Mutating an antibody Fv against a NifU C-terminal domain

A tyrosine stands on a helix of the target, a bacterial NIF system FeS cluster assembly NifU C-terminal domain-containing protein. The site around it is mostly helical and mixes hydrophobic, small polar and charged side chains. The binder is an antibody Fv, whose residues are marked VH or VL and numbered sequentially along each chain. All structures and outcomes here come from computation, with no experiment behind them.

Target sequence: MREKVEEALNHIRPALQADGGDIELVDIEGGVVKVRLRGACGTCPSALMTLKYGVEERLKEEIPEVESVELA

Starting design: VH: QVQLQESGPGLVKPSETLSLTCTVSGFSGILYNEHWVRQAPGKGLEWLGVIFAGSVTQYNTPFTSRLTISVDTSKNQFSLKLSSVTAADTAVYYCARNDLRGDMHWGQGTLVTVSS VL: EIVLTQSPDFQSVTPKEKVTITCRASQSVDNHLHWYQQKPDQSPKLLIKHASTLLSGIPSRFSGSGSGTDFTLTINSLEAEDAATYYCQQEESDPLTFGQGTKLEIK

Here is the predicted structure of the unmutated complex.
């Protein structure tokens, strides 16, 4: 699963990097994928919610085993 | 550069559904929040709700039973439906969008009058 | 719900004077407090994000300060074009809320 998740995150990274951010895979435990936001993406609660749900939606589309994405 | 434009009827009858669409142009990307905000004549700004990354919605508490925010990503649009309107829902309605950097773009606003 | 209370509600001001507008939150919003300017018949315009970060293209006479519950927008040397209504807005907790607004007019 880790390889599939990293590949899916690489599809998202160009958009994040264009906005001055980045994303790091921290851990996978069962269907829960833990990620960390890096770079100029703010720490505002709404930005974190956008990242969580946007990444979660994309991962679930590519990887059915993904149940949720959590921020580390 | 990102541009937002509200569209929809300017006059809605009491008890009916107010329906507005916001068209977003000049944008490519996937991580953004889209908001609806209104302003009654002579009054302040009132946040109605948000949709996070075209997925999860959150609504201001007074509107949870009447408000629906939805998206059509194929048309770069997001929409507002407010059911069971009264004269108290007369306002200028704004759509707005922010990205992960917190930069906020607003539409020009559209006046919706609720009257018989 | 976090209530934002601005002061004053209204102020008539002379050009070139310093103007200070305050916003008090009913509970801590950390630095997740933003300032908007709205001119008559226009949409709101974001001036300052995260209490003190000035957006690109906004004149340097605008500044913001504060954290927690007490925030200040300052206009050093007011210009005629600054006549508008100013709103604070918090992004710490849903629902997002705005202050009631502060209207500035030119004397």
């Amino acid at each position: 699963m880790r390889e599939k998740v990293e590949e899916a995150l690489n599809h998202i990274r160009p958009a994040l990097q264009a906005d001055g951010g980045d994303i790091e895979l921290v851990d996978i435990e069962g269907g829960v994928v833990k990620v960390r936001l890096r770079g100029a993406c703010g720490t505002c609660p709404s930005a974190l919610m956008t990242l969580k749900y946007g990444v979660e939606e994309r991962l679930k589309e590519e990887i059915p085993e993904v149940e949720s994405v959590e921020l580390a | 550069q990102v541009q937002l434009q509200e569209s929809g009827p300017g006059l809605v009858k009491p008890s009916e559904t107010l329906s507005l669409t916001c068209t977003v142009s000049g944008f490519s990307g996937i991580l953004y929040n889209e908001h609806w905000v209104r302003q009654a004549p002579g009054k302040g700004l009132e946040w109605l709700g948000v949709i996070f990354a075209g997925s999860v919605t959150q609504y201001n508490t007074p509107f949870t039973s009447r408000l629906t925010i939805s998206v059509d990503t194929s048309k770069n649009q997001f929409s507002l439906k407010l059911s069971s309107v009264t004269a108290a829902d007369t306002a200028v309605y704004y759509c707005a969008r922010n990205d992960l950097r917190g930069d906020m773009h607003w539409g020009q606003g559209t006046l919706v009058t609720v009257s018989s | 719900e976090i209530v934002l209370t601005q002061s004053p509600d209204f102020q008539s001001v002379t050009p070139k004077e310093k103007v200070t507008i305050t916003c008090r939150a009913s509970q801590s919003v950390d630095n997740h407090l933003h300032w908007y300017q709205q001119k008559p018949d226009q949409s709101p315009k974001l001036l300052i994000k995260h209490a003190s970060t000035l957006l690109s293209g906004i004149p340097s006479r605008f500044s913001g300060s504060g954290s927690g519950t007490d925030f200040t927008l300052t206009i050093n040397s007011l210009e005629a074009e600054d006549a508008a209504t100013y709103y604070c807005q918090q992004e710490e907790s849903d629902p997002l809320t705005f202050g009631q607004g502060t209207k500035l007019e030119i004397k």

The starting design is the running best until a variant improves on it. The first mutation is VL E91->F in CDR-L3, where glutamate lies against target C44 and S46 and hydrogen-bonds to the serine. The variant is predicted to bind worse. The model cannot place it reliably, but a phenyl ring has no way to keep that hydrogen bond, which may explain the loss.

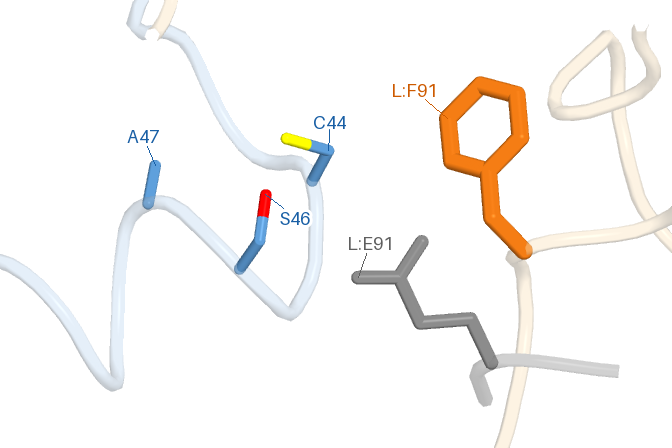
VL E91->F is shown near target C44, S46 and A47, with the old side chain gray, the new one orange and target residues blue. These views use one predicted model apiece and draw its polar contacts as dashes; the text follows the consensus of the predictions, so the two can differ.

VL H32->F replaces a CDR-L1 histidine that rests on target C44 and P45. Predicted binding is about the same, so histidine stays. Phenylalanine touches the same residues, suggesting that either ring serves here, although VH F52 loses contact with target S46 and VL H50 with target C44.

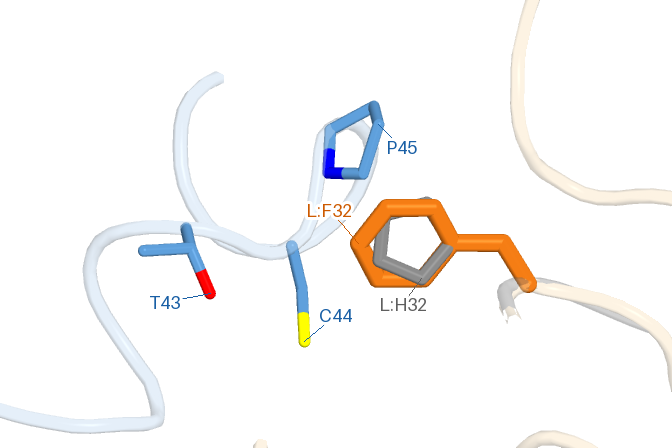
VL H32->F appears beside target T43, C44 and P45, with the old binder laid onto the new pose.

In CDR-H2, VH A53->P changes an alanine that only grazes target T50 and G54. The predicted effect is positive, and this becomes the running best. Proline sits against target Y53 and G54, and its rigid ring may settle the loop against the helix. The backbone of VH G54 now hydrogen-bonds to target E57, and VH R97 takes over from VH R101 in a salt bridge to target D19. VH L31 also trades target G54 for A15, and VH F52 leaves target S46, so the benefit may not be purely local.

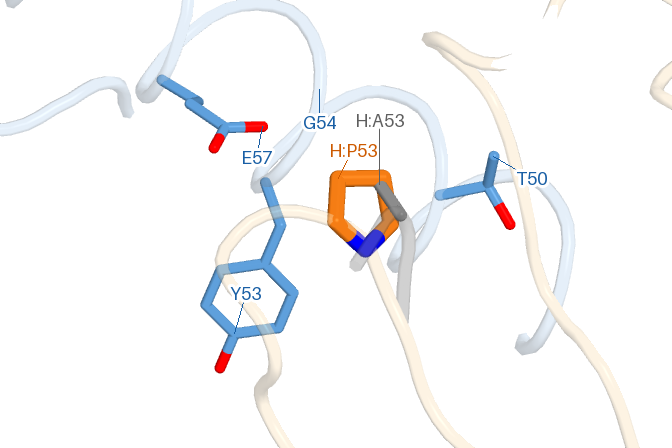
VH A53->P is drawn with target T50, Y53, G54 and E57.

VH P53->I exchanges that proline, lying on target Y53 and G54, for a branched hydrophobic residue. By the model, this variant is far less likely to bind. No dependable bound structure emerges; isoleucine may be too bulky so near the helix, and it lacks proline's backbone constraint.

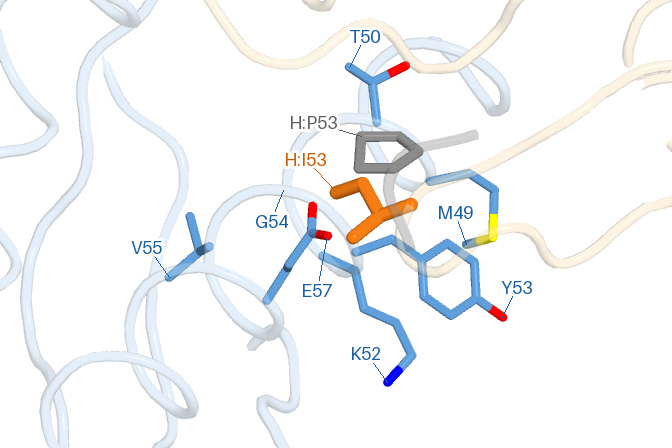
VH P53->I is overlaid on the earlier pose near target T50, Y53 and G54.

VH D99->R reverses the charge of a CDR-H3 aspartate that sits close to the similarly negative target D19. The predicted effect is strongly negative, and aspartate stays. The variant's placement is uncertain, and the contacts do not explain the result, since charge pairing alone would favor arginine.

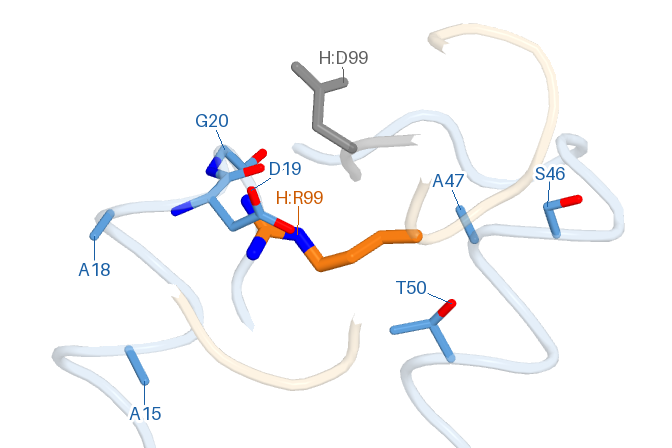
VH D99->R is overlaid on the earlier pose near target A18, D19 and G20.

VH P53->D puts an acid where proline meets target Y53 and G54. The variant is predicted to bind much worse and has no reliable pose. Besides freeing the backbone, aspartate probably pays to shed water against the helix, and nearby target E57 may repel it.

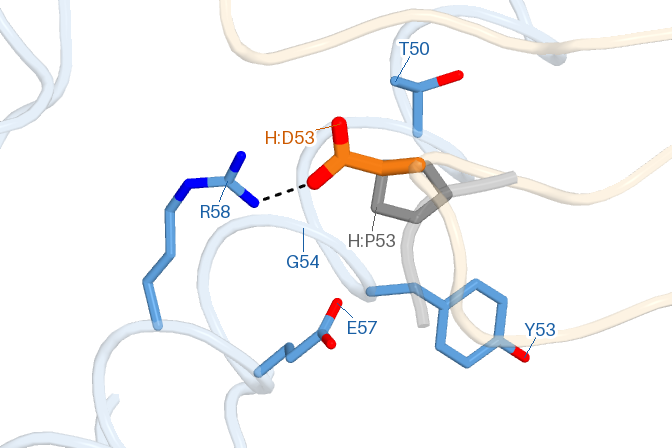
VH P53->D is shown with target Y53, G54 and E57.

Next door in CDR-H2, VH F52->E replaces a phenylalanine that leans on target M49 and Y53. Binding becomes far less likely in the model, which finds no convincing arrangement for the complex. A charged carboxylate is presumably a poor partner for methionine and an aromatic ring.

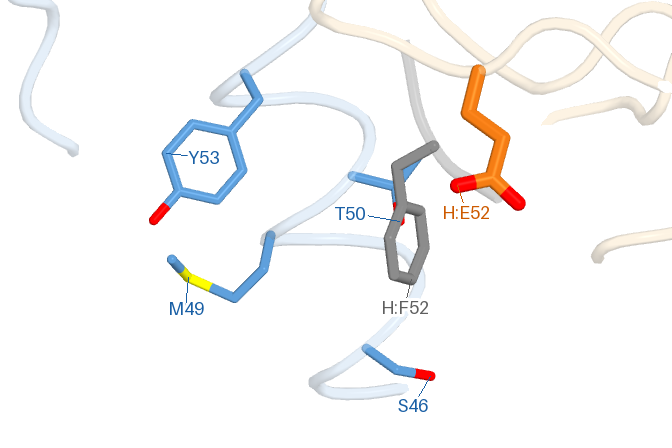
VH F52->E appears with target S46, M49, T50 and Y53.

VL H32->G removes a side chain that touches target P45 in the running best. The predicted effect is neutral, and the mutation is not kept. Glycine makes no lasting target contact, but VH H35 gains a hydrogen bond to target S46, VH F52 returns to that serine, and VL H50 hydrogen-bonds to the backbone of target T43. These gains may compensate, or the histidine may simply contribute little.

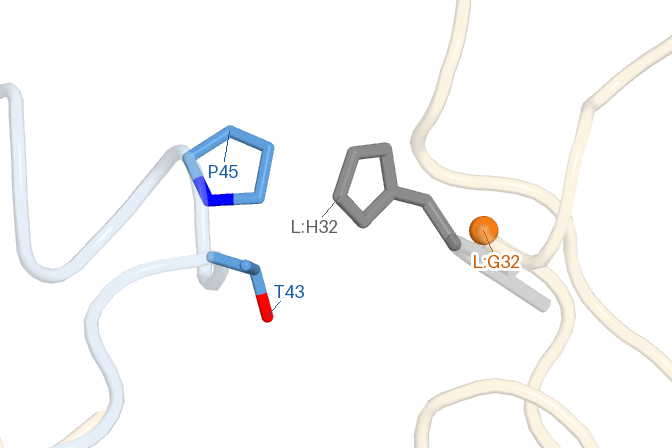
VL H32->G is drawn beside target T43 and P45.

VH P53->V offers target Y53 and G54 a side chain close in size to the proline they touch. It is predicted to bind worse, so proline remains. Valine reaches the same residues, but the hydrogen bond from the VH G54 backbone to target E57 disappears. Alanine lacks that bond too, which suggests that proline helps by shaping the loop, while isoleucine and aspartate add penalties of bulk or charge.

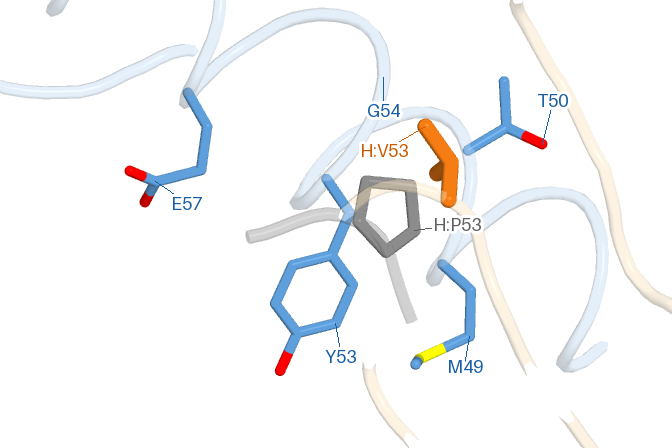
VH P53->V is shown near target Y53, G54 and E57.

VH L100->D alters a CDR-H3 leucine nestled among target L16, D19, A47, T50 and L51, with its backbone hydrogen-bonded to target D19 and C41. The predicted effect is large and negative. The model yields no trustworthy complex, plausibly because aspartate gives up hydrophobic packing and brings a like charge to target D19.

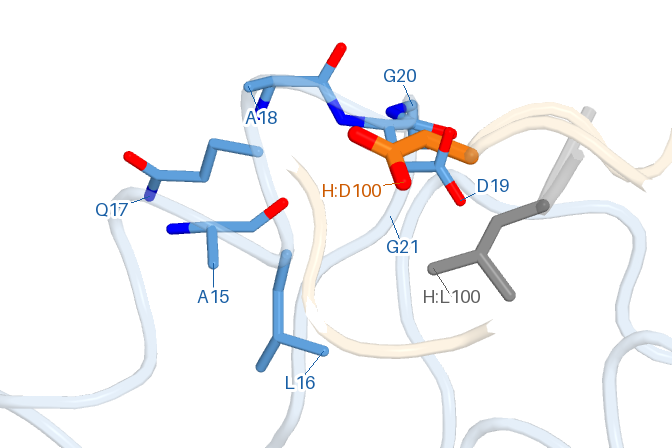
VH L100->D is overlaid on the earlier pose near target L16 and D19.

VH G54->L adds a side chain to the CDR-H2 glycine whose backbone bonds to target E57. This variant is predicted to bind better and becomes the running best, retaining VH P53. Leucine lies along target Y53, E56 and E57, while VH L31 regains contact with target G54. The likely gain comes from covering the tyrosine ring and the nonpolar stems of the glutamates, since even charged residues offer carbon to pack against.

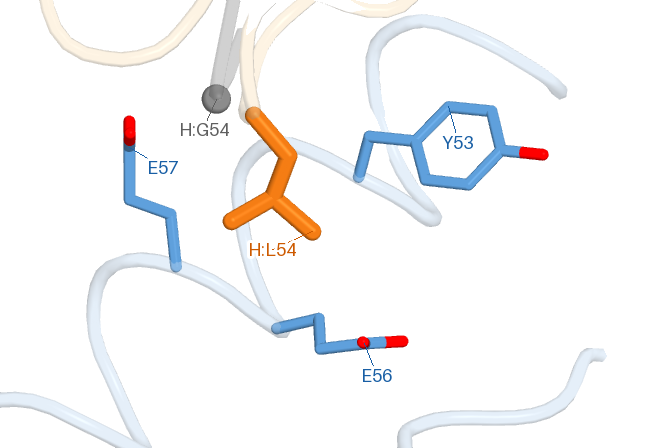
VH G54->L appears with target Y53, E56 and E57.

In CDR-H3, VH R97->N replaces the arginine that forms a salt bridge with target D19. The model makes this variant much less likely to bind and cannot position it with confidence. Asparagine is shorter and neutral, so loss of the charge pair is a reasonable explanation.

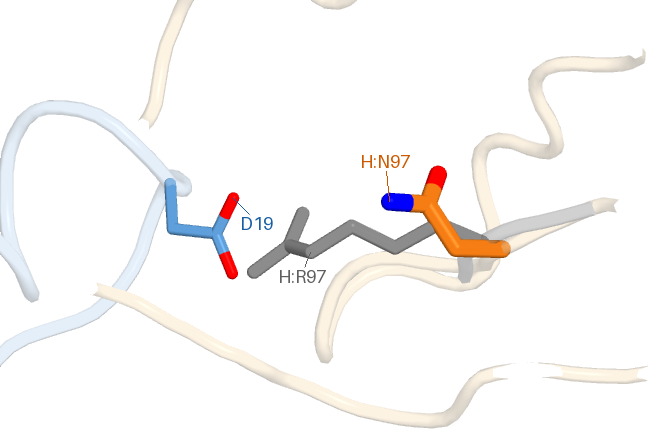
VH R97->N is overlaid on the earlier pose beside target D19.

VH N33->P changes a CDR-H1 asparagine that hydrogen-bonds to target T50. Predicted binding is far worse, with no well-defined pose. Proline has no polar side chain to offer the threonine and may also distort this loop; the variant cannot separate those causes.

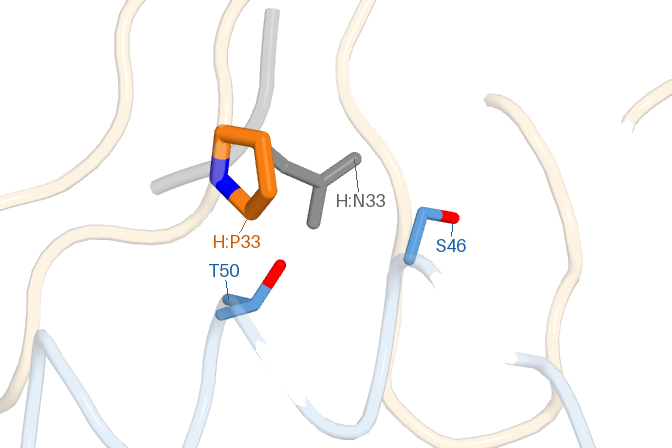
VH N33->P is drawn with target S46 and T50.

Also in CDR-H1, VH L31->F enlarges a leucine that contacts target L16 and G54. The predicted effect is positive, and the mutation joins VH P53 and L54 in the running best. Phenylalanine keeps those contacts and extends to target I12, L51, V55 and R58. Its ring appears to fill a hydrophobic hollow between helices, where target G54, having no side chain, leaves room.

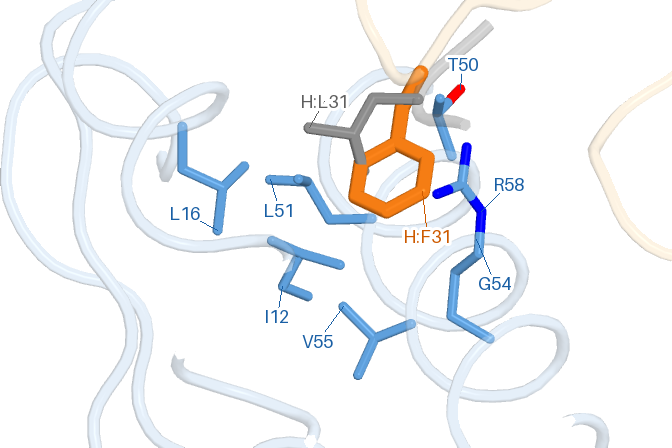
VH L31->F is shown among target I12, L16, L51, G54, V55 and R58.

VH F52->L swaps the ring, now resting on target S46, M49 and T50, for a smaller hydrophobic group. This variant is predicted to bind worse. Leucine touches target Y53 instead, and although VH L100 picks up target A47, VH Q58 loses target M49 and VL H32 loses target P45. Taken with the glutamate variant, this suggests that the position needs the ring's size and shape as well as nonpolar character.

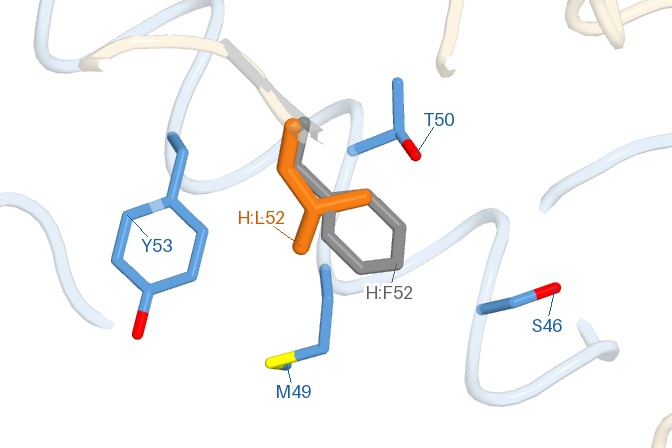
VH F52->L appears near target S46, M49, T50 and Y53.

VH R101->K keeps the charge of a CDR-H3 arginine that hydrogen-bonds to the backbone of target A18. The prediction is essentially unchanged, and arginine stays. Lysine lies against target D19 instead, and VL H32 slips off target P45. The arginine's hydrogen bond therefore seems dispensable, at least while a positive residue remains.

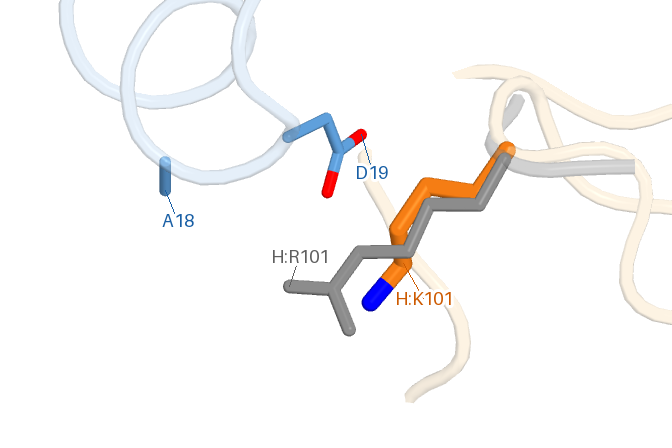
VH R101->K is drawn beside target A18 and D19.

The best design overall carries VH L31->F, A53->P and G54->L. It is predicted to bind far better than the start, and its interface is modelled with confidence.

Final design: VH: QVQLQESGPGLVKPSETLSLTCTVSGFSGIFYNEHWVRQAPGKGLEWLGVIFPLSVTQYNTPFTSRLTISVDTSKNQFSLKLSSVTAADTAVYYCARNDLRGDMHWGQGTLVTVSS VL: EIVLTQSPDFQSVTPKEKVTITCRASQSVDNHLHWYQQKPDQSPKLLIKHASTLLSGIPSRFSGSGSGTDFTLTINSLEAEDAATYYCQQEESDPLTFGQGTKLEIK

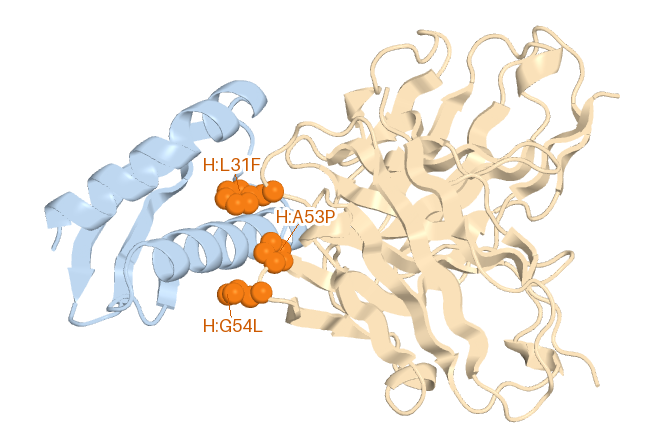
The whole final complex shows the target in pale blue, the binder in pale orange and the side chains that differ from the start as orange spheres.

The predictions favor a binder that covers the target's helices with well-fitted nonpolar side chains, mostly from VH. That means phenylalanine at VH 31 for the hollow around target L16 and V55, phenylalanine at VH 52 over target M49, proline at VH 53 and leucine at VH 54 around target Y53, and leucine at VH 100 against target T50 and L51. They also favor keeping polar partners: VH N33 for target T50, VL E91 for target S46, and VH R97 and D99 in CDR-H3, although neither of those last two makes a steady target contact in the final model.

VL 32 tolerates phenylalanine or glycine, and VH 101 accepts lysine. The changes to avoid, by the model, are acids at VH 52, 53 or 100, branched side chains at VH 53, leucine at VH 52, and loss of the polar partners, even where a charge reversal looks complementary to the target.